The target is a DUF4426 domain-containing protein.

Target sequence: MRHFLLSIALMAVLWMPGYAGATQEYLYQRDVTVPAYQTLREFFDMPNRPGNYEVTLLSDGIGPLTFRLTRVRGEHESLIGSKRSYRVGAHDFQQRFNNPAGEDDLMVEISNSNPAATARVTMFVVELP

Starting minibinder sequence: SKYGLDFLAPDLRRFLKGLADKIIESIRNGNVELAEQFLKQFKRRVDRQAPGRYSKEQVEKAHSIADEVFRKAKEAADQ

Co-folded model of the target and the binder:
């Protein structure tokens, strides 16, 4: 009984809802894996507030890799930026995403044109001041 | 903590720890160019989060930590 109550208290402290991040900027970092001849699509349900963001994609994969950033609002999609990279082991892409009305979401697409090798891509989506 | 970043806010600390790990991993894999990109991202994030939050001395310390991570990883890989 005491161990269960201690566990609940610890979990409650770690998972205090609705208060975390009230003054903090959006910071996202994740690795994704793109199989050979596949396109990975990662949807970002962005904060529903005005904000500007910087998207950075870095990979040590063989590639070639194609990066696309798309603005999404309902059924409306518009390209923000795109790059095809042939820099084996050192692929990079950086693009600004402005969301002045706070109504838009972000789609990140990574296409791996290598016939055999999987590509690992590190994704950053960070809020600008 | 692992990199001495405890003087930073928790979210930034976790983000920068991830970058430090990537610097080390990239250098171990012989990919100095990618490691330099992660080092650039580390410093850029510190610089962009600092106004009104961190002193010049704290920014310099974070930069120094990143540079030391890079240097030590290179030193270890060259052995």
């Amino acid at each position: 009984m005491r161990h269960f109550l201690l566990s609940i208290a610890l979990m409650a402290v770690l998972w205090m809802p609705g208060y975390a991040g009230a003054t903090q900027e959006y910071l996202y970092q994740r690795d994704v894996t793109v199989p050979a001849y596949q396109t990975l699509r990662e949807f970002f349900d962005m904060p529903n507030r005005p904000g500007n963001y910087e998207v950075t994609l870095l990979s040590d994969g063989i590639g070639p890799l194609t990066f696309r950033l798309t603005r999404v609002r309902g059924e409306h999609e518009s390209l923000i930026g795109s790059k095809r990279s042939y820099r084996v082991g050192a692929h990079d892409f950086q693009q600004r995403f402005n969301n002045p009305a706070g109504e838009d979401d972000l789609m990140v697409e990574i296409s791996n044109s290598n016939p055999a090798a999987t590509a690992r891509v590190t994704m950053f989506v960070v809020e600008l001041p | 903590s692992k990199y001495g970043l405890d003087f930073l806010a928790p979210d930034l600390r976790r983000f920068l720890k991830g970058l430090a790990d990537k610097i080390i991993e990239s250098i171990r894999n012989g990919n100095v160019e990618l490691a330099e990109q992660f080092l650039k991202q580390f410093k850029r994030r510190v610089d962009r989060q600092a106004p009104g939050r961190y002193s010049k001395e704290q920014v310099e310390k974070a930069h120094s930590i990143a540079d030391e991570v890079f240097r030590k990883a290179k030193e270890a890989a060259d052995q």

Nothing here is measured: all structures and effects on binding are a model's predictions.

Problem. In the binder's second helix, Arg48 rests against target Leu128 and lies close to another positive side chain, target Arg96. What does R48I do to the starting design?

Solution. Predicted binding is greatly improved, and this variant becomes the incumbent, the design on which further mutations are made. Ile48 meets target Pro129, and binder Phe15 gains contact with target Leu27, although binder Glu33 loses its salt bridge to target Arg87. The likely benefit is that an uncharged side chain removes the repulsion while suiting a nonpolar stretch of loop.

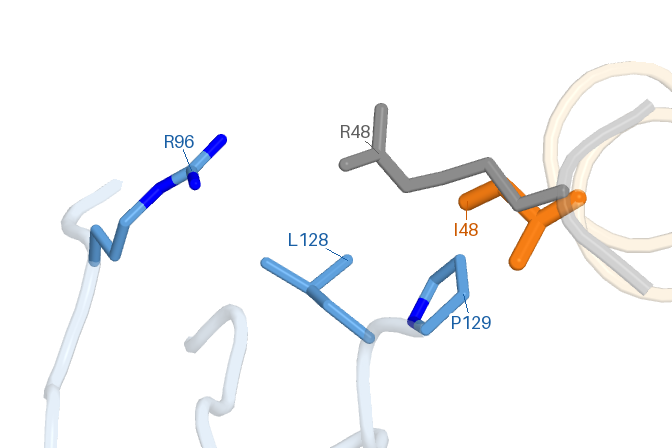
R48I beside target Arg96, Leu128 and Pro129, with the old side chain in gray, the new one in orange and target residues in blue. Here and below, any dashes link polar atoms that lie close in one sampled model; only those that persist from model to model count as bonds in the text.

Problem. The binder's loop residue Asn31 hydrogen-bonds to the backbone of target Gly89. In helix 2, Gln37 touches target Leu58, while Phe38 spans target Leu58, Thr122 and Phe124. How does N31Q/Q37S/F38V fare?

Solution. The combination is predicted to destabilize the complex severely, so the incumbent stays. Gln31 trades the hydrogen bond for contact with target Asp60. Ser37 still meets target Leu58, but Val38 only grazes it. Thinner packing and the missing bond may both matter, though no single mutation can be blamed.

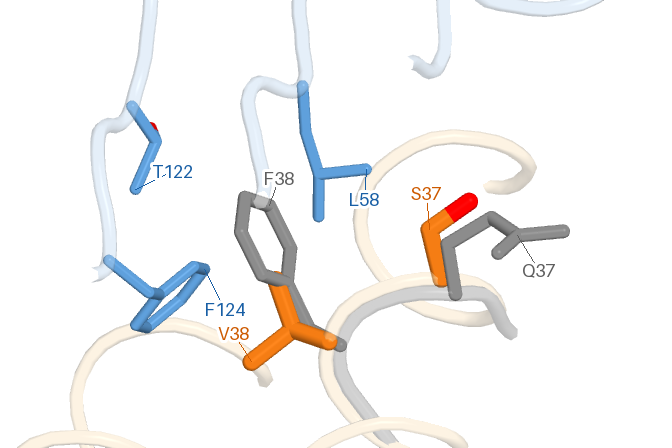
F38V and Q37S with target Leu58, Thr122 and Phe124.

Problem. Suppose binder Gln37, a polar residue lying against target Leu58, changes alone. What follows from Q37L?

Solution. The mutation is computed to be favorable and is carried forward. Leu37 keeps the contact with target Leu58 and also reaches target Asp92. A hydrocarbon side chain probably covers the leucine on this strand better than an amide, which is costly to withdraw from water.

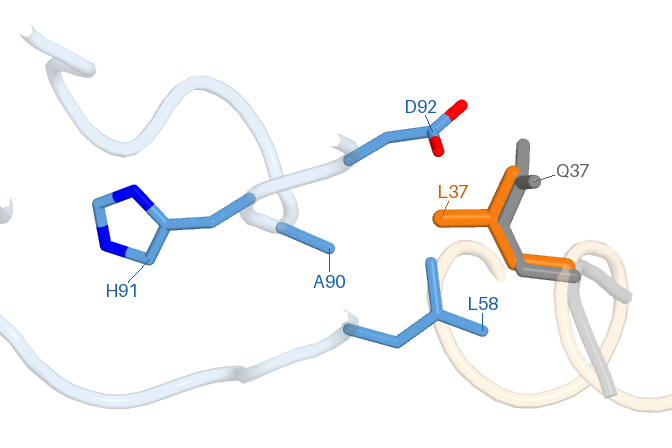
Q37L near target Leu58, Ala90, His91 and Asp92.

Problem. Leu19, in the binder's first helix, sits against target Phe124. In helix 2, Glu33 touches target Gly89, and Leu37 touches target Leu58 and Asp92. What is the effect of L19F/E33R/L37M?

Solution. Predicted binding is sharply reduced, and the set is dropped. Phe19 and Met37 retain their predecessors' partners, and both Met37 and Arg33 reach target Ala90. However, binder Leu34 loses touch with target Ser59 and Ala90, as does binder Gln41 with target Thr56. Bulkier or longer side chains may shift how the helices sit, but their separate effects are unresolved.

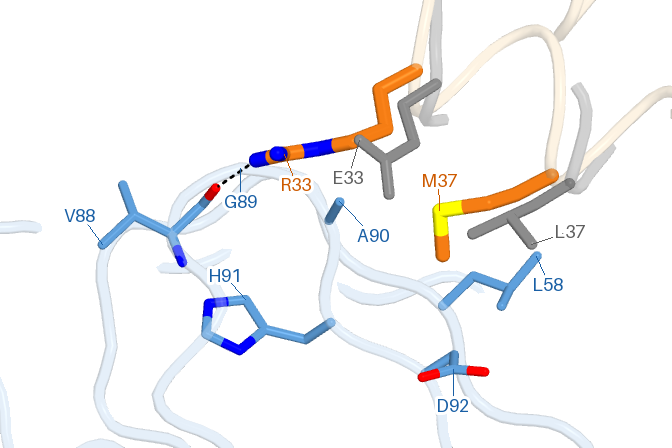
L37M and E33R alongside target Leu58 and the stretch from Val88 to Asp92.

Problem. Phe15, in binder helix 1, lies among target Leu27, Gln29, Phe124 and Val126, with a backbone hydrogen bond to that same Gln29. How does the complex respond to F15M?

Solution. This mutation is predicted to destabilize it, and phenylalanine is kept. Met15 reaches only target Leu27 and Val126, and binder Phe38 also parts from target Phe124. Being nonpolar is apparently not enough here: a flat ring seems to span the target's strands in a way that a flexible chain does not.

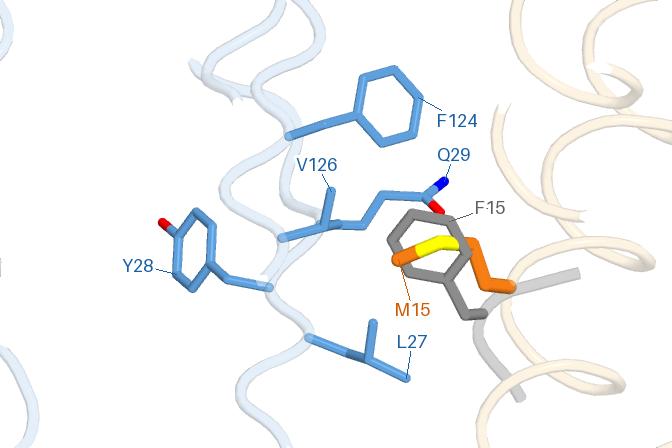
F15M among target Leu27, Tyr28, Gln29, Phe124 and Val126.

Problem. Binder Phe15 and Leu19 share target Phe124 as a partner, while Gln41 in helix 2 rests on target Thr56. What happens with F15W/L19Y/Q41N?

Solution. The set is computed to be highly unfavorable and is not retained. Trp15 keeps target Leu27 and Gln29 but loses Phe124 and Val126. Tyr19 still meets target Phe124, while the shorter Asn41 hardly reaches target Thr56. The enlarged side chains may fit poorly together on helix 1, although the change at position 41 could contribute too.

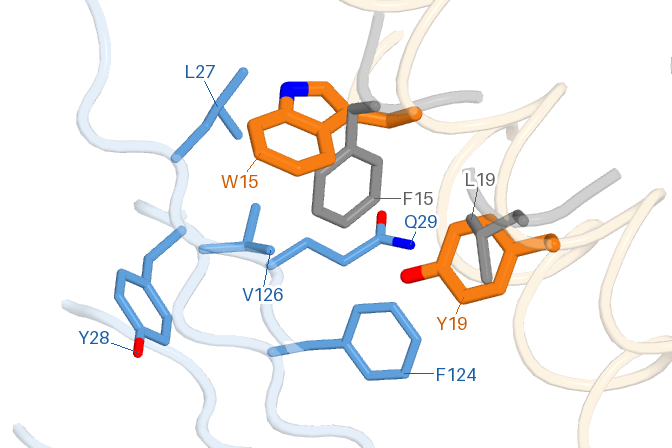
F15W and L19Y with target Leu27, Tyr28, Gln29, Phe124 and Val126.

Problem. Arg14 in binder helix 1 has no lasting partner on the target. Binder Phe38 covers target Leu58, Thr122 and Phe124, and binder Gln41 meets target Thr56. Where does R14E/F38L/Q41L lead?

Solution. Predicted binding is greatly reduced, leaving the incumbent in place. The model cannot place this binder on the target with confidence, so there are no reliable contacts to explain the result. The charge reversal, the lost ring and the lost amide all remain possible causes.

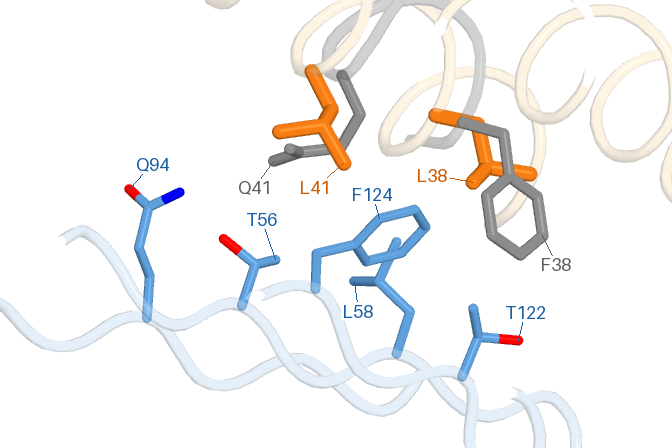
F38L and Q41L with target Thr56, Leu58, Gln94, Thr122 and Phe124.

Problem. In binder helix 1, Asp11 just brushes target Gln24 and Leu27, and Leu19 contacts target Phe124. In helix 2, Arg45 leans on target Val126. What comes of D11K/L19I/R45V?

Solution. Together the mutations are predicted to stabilize the complex, and all three join the incumbent. Lys11 hydrogen-bonds to the backbone of target Glu25 and lies along target Leu27. Ile19 keeps target Phe124, while Val45 only skims target Val126. Elsewhere, binder Glu33 regains its salt bridge to target Arg87, and binder Gln41 hydrogen-bonds to target Thr56. The gain may reflect better seating of both helices, and it cannot be assigned to one mutation.

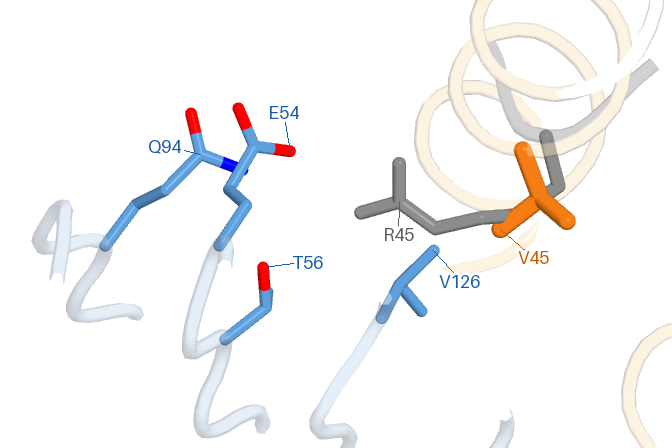
R45V near target Glu54, Thr56, Gln94 and Val126.

Problem. Binder Glu33 now pairs with target Arg87 and touches Gly89 and Ala90 in the same target loop. What does reversing its charge with E33K do?

Solution. Predicted binding is essentially unchanged, and the incumbent stands. Lys33 makes only glancing contact with target Arg87 and Ala90, and its binder neighbor Leu34 loses some packing. The salt bridge seems to be worth little overall, as is common where water competes for charged groups.

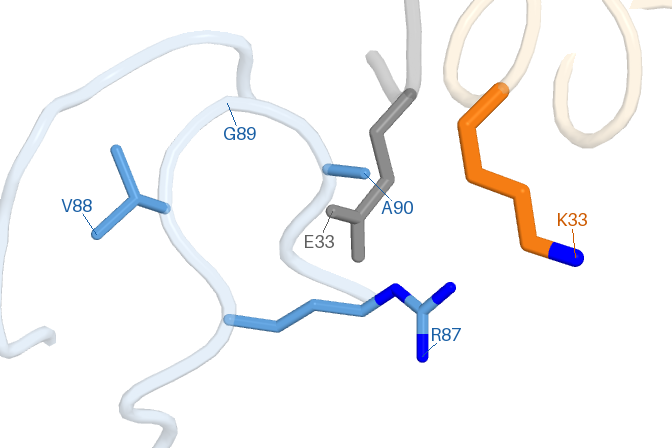
E33K beside target Arg87, Val88, Gly89 and Ala90.

Problem. And if the same glutamate, with its bridge to target Arg87, gives way to an aromatic ring in E33F?

Solution. The mutation is computed to be about neutral, so Glu33 remains. Phe33 rests on target Gly89 and can form no salt bridge. Since acidic, basic and aromatic residues fare alike, this loop appears to ask little of binder position 33.

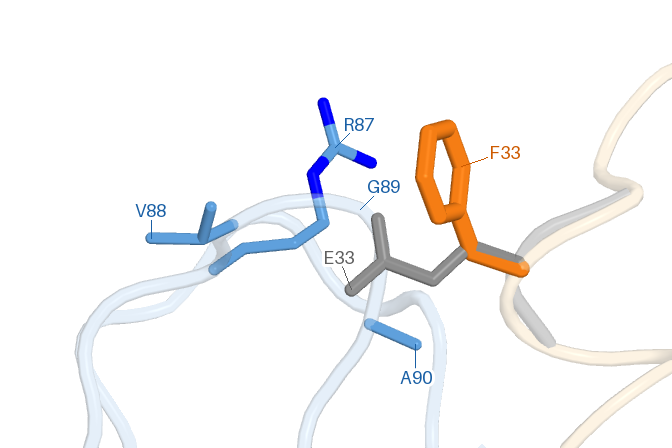
E33F beside the target segment from Arg87 to Ala90.

Problem. Binder Phe38, which contacts target Leu58, Thr122 and Phe124, has so far changed only in company. What does F38I do by itself?

Solution. It leaves predicted binding about the same and is not adopted. Ile38 scarcely reaches target Leu58, while binder Lys22 picks up target Thr122. The contacts do not readily explain why so much packing can go at so little cost. This round also cautions against blaming the earlier losses with F38V and F38L simply on the missing ring.

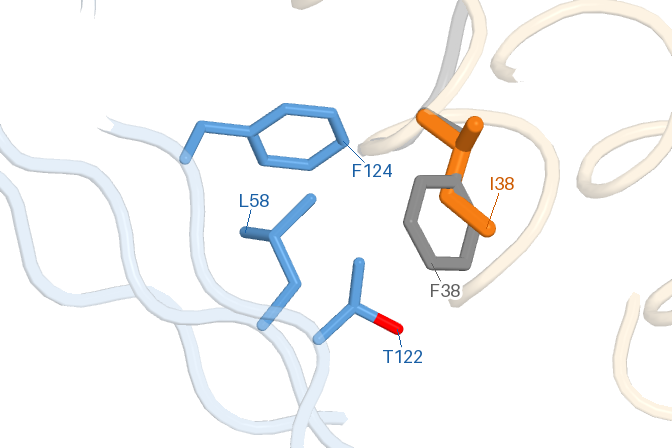
F38I facing target Leu58, Thr122 and Phe124.

Problem. Binder Leu37 touches target Leu58 and Asp92, while binder Gln41 hydrogen-bonds to target Thr56 and contacts target Phe124. The binder's own Gln58, in helix 3, has no persistent target contact. How does L37K/Q41F/Q58E compare with the incumbent?

Solution. The set is predicted neither to stabilize nor to destabilize the complex appreciably, and it is left aside. Lys37 preserves leucine's contacts, adding a salt bridge to target Asp92 and a hydrogen bond to the backbone of target Ala90. Phe41 lies against target Thr56 and Phe124, and binder Glu58 still has no regular partner. Lysine's hydrocarbon stem may stand in for leucine, with its new polar bonds roughly repaying the cost of shedding water.

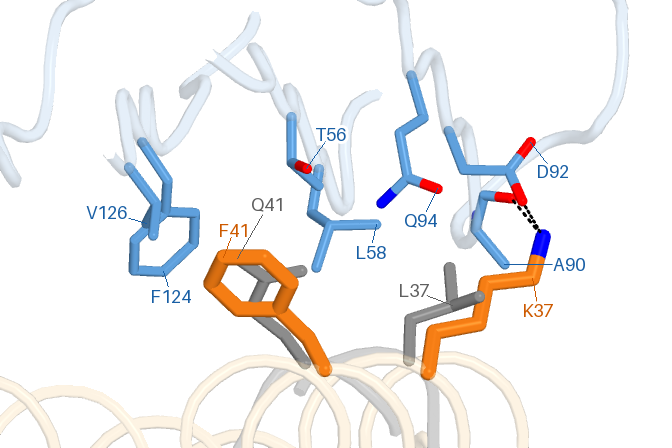
L37K and Q41F with target residues including Thr56, Leu58, Ala90, Asp92 and Phe124.

Problem. Back in binder helix 1, Ile19 sits against the ring of target Phe124. What should we expect from I19R?

Solution. The mutation is computed to be strongly unfavorable, and isoleucine stays. Arg19 still touches target Phe124 and adds a hydrogen bond to target Gln29, but binder Phe15 loses target Tyr28 and Val126. A long, charged side chain probably disturbs this nonpolar cluster. A need for something compact would also fit the losses in the rounds containing L19F and L19Y, although neither mutation is tested alone.

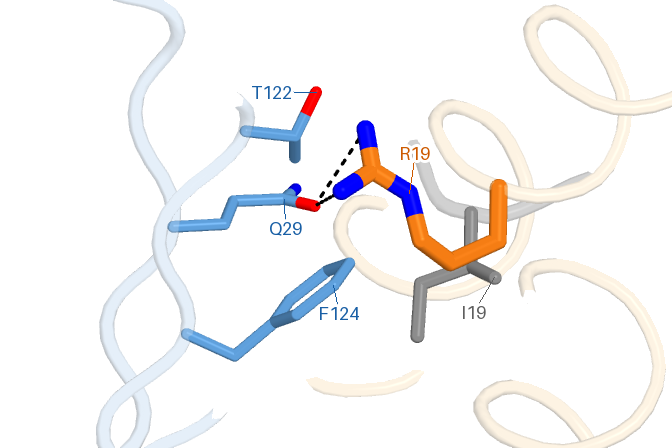
I19R near target Gln29, Thr122 and Phe124.

Problem. Binder Lys11 bonds to the backbone of target Glu25 and lies along target Leu27. What is the consequence of K11V?

Solution. Predicted binding is effectively unchanged, and the incumbent keeps its lysine. Val11 lacks the hydrogen bond and only brushes target Gln24 and Leu27. Lysine's contacts therefore seem an unlikely sole source of the gain from D11K/L19I/R45V, which could instead come from removing the aspartate or from the other two mutations.

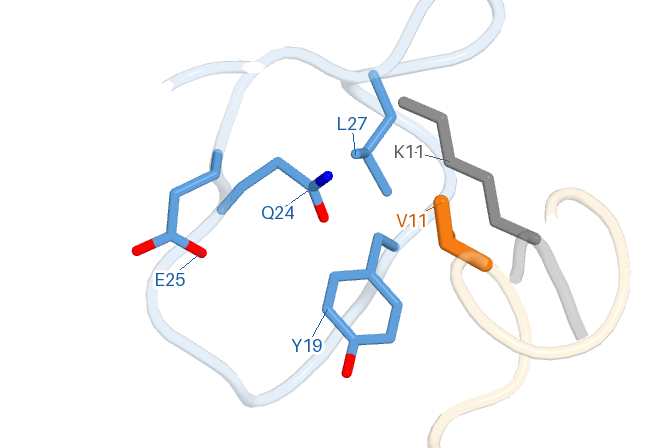
K11V with target Tyr19, Gln24, Glu25 and Leu27.

Problem. Along binder helix 2, Leu37 meets target Leu58 and Asp92, Gln41 meets target Thr56 and Phe124, and Gln49 lightly touches target Glu25, Leu27 and Glu127. What does L37K/Q41H/Q49K bring?

Solution. The combination is computed to be roughly neutral and is not carried forward. Lys37 again bonds to target Asp92 and Ala90, and His41 keeps glutamine's packing without its hydrogen bond. Lys49 forms a salt bridge with target Glu25 and a hydrogen bond to the backbone of target Glu127. These additions may be offset by desolvation, or by binder Leu34 losing target Leu58 and Ala90.

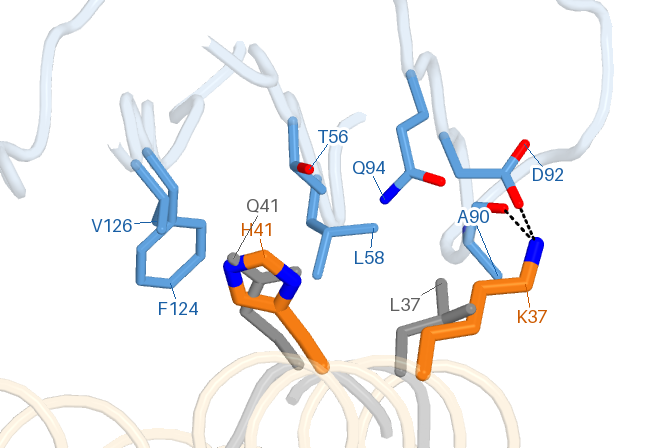
L37K and Q41H with target residues including Thr56, Leu58, Ala90, Asp92 and Phe124.

Problem. In the incumbent, Ile48 now nestles against target Val126 and Leu128. How does I48H turn out?

Solution. Predicted binding is much the same, so Ile48 is retained. His48 keeps target Leu128 and hydrogen-bonds to target Glu54, while binder Arg44 loses its packing against that glutamate. Histidine is mostly uncharged at neutral pH, which suggests that the benefit of R48I owes more to removing arginine than to isoleucine's particular shape.

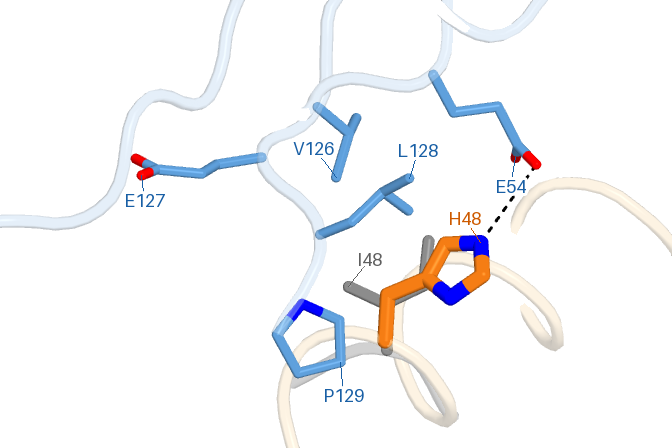
I48H near target Glu54 and the stretch from Val126 to Pro129.

Problem. Binder Gln41 offers target Thr56 a hydrogen bond and also touches target Phe124. What does Q41F do with no accompanying mutation?

Solution. The modelled complex is about as stable as before, and glutamine stays. Phe41 contacts both target residues without the hydrogen bond, while binder Leu34 loses target Leu58 and Ala90. The bond appears dispensable when a ring covers the same surface, in agreement with the neutral set containing Q41H.

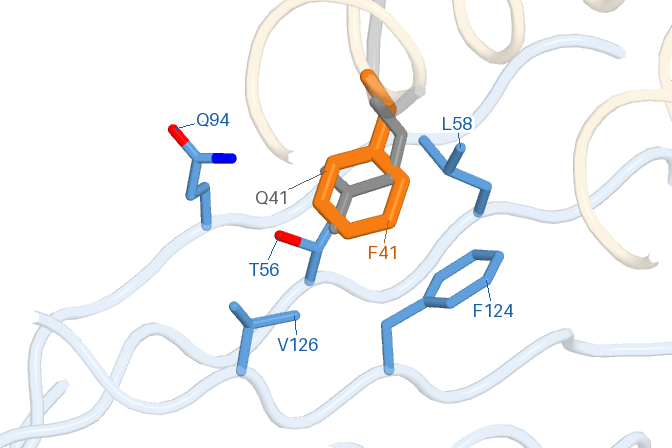
Q41F among target Thr56, Leu58, Gln94, Phe124 and Val126.

Problem. Near the start of binder helix 2, Leu34 fits against target Leu58, Ser59, Asp60 and Ala90. What happens when L34I moves the branch in its side chain?

Solution. Predicted binding is practically unchanged, and the incumbent holds. Ile34 gives up target Leu58 but keeps the other partners. This site seems to accept either shape of a medium-sized nonpolar residue.

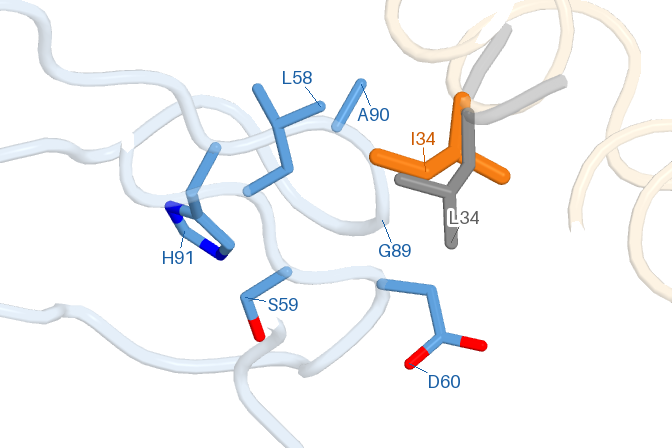
L34I with target Leu58, Ser59, Asp60, Gly89, Ala90 and His91.

The best design of the series carries D11K/L19I/Q37L/R45V/R48I. Its predicted binding is greatly improved over the start, and its interface is modelled with confidence.

Final sequence: SKYGLDFLAPKLRRFLKGIADKIIESIRNGNVELAELFLKQFKRVVDIQAPGRYSKEQVEKAHSIADEVFRKAKEAADQ

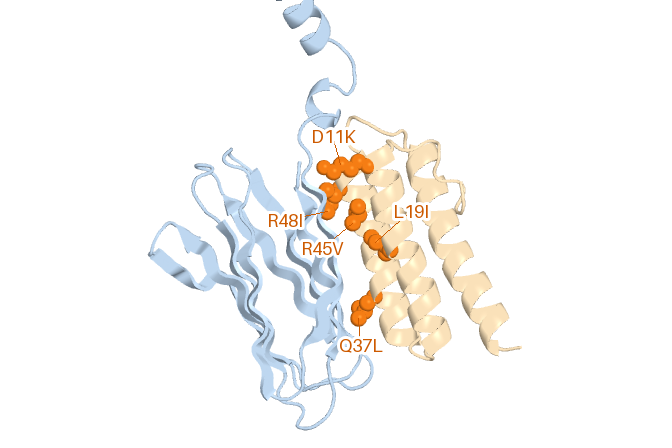
The whole final complex, with the target in pale blue, the binder in pale orange and the side chains that differ from the start as orange spheres.

What, then, does this target want? The predictions favor two helices laying nonpolar side chains across the strands that bear target Leu27, Leu58, Phe124 and Val126. On binder helix 1, they favor phenylalanine at position 15 and a compact aliphatic residue, isoleucine or leucine, at 19. On helix 2, they prefer leucine to glutamine at 37, with lysine tolerated in combination, and an uncharged residue at 48, where isoleucine and histidine do about equally well.

Binder positions 34, 38 and 41 complete the packing with some latitude, accepting isoleucine at 34 or 38 and phenylalanine at 41, while positions 11 and 33 are permissive. Binder Lys22 and Arg44 form salt bridges with target Asp31 and Glu54, respectively, but their worth is untested.

The predictions disfavor arginine at binder position 19 or 48 and methionine at 15. Less certainly, since the evidence comes from combined mutations, they argue against larger aromatics at 15 and 19 and against shrinking 37 and 38 together. Extra salt bridges and hydrogen bonds around the edge bring little computed benefit, so the fit of the nonpolar center and the avoidance of like charge near target Arg96 come first.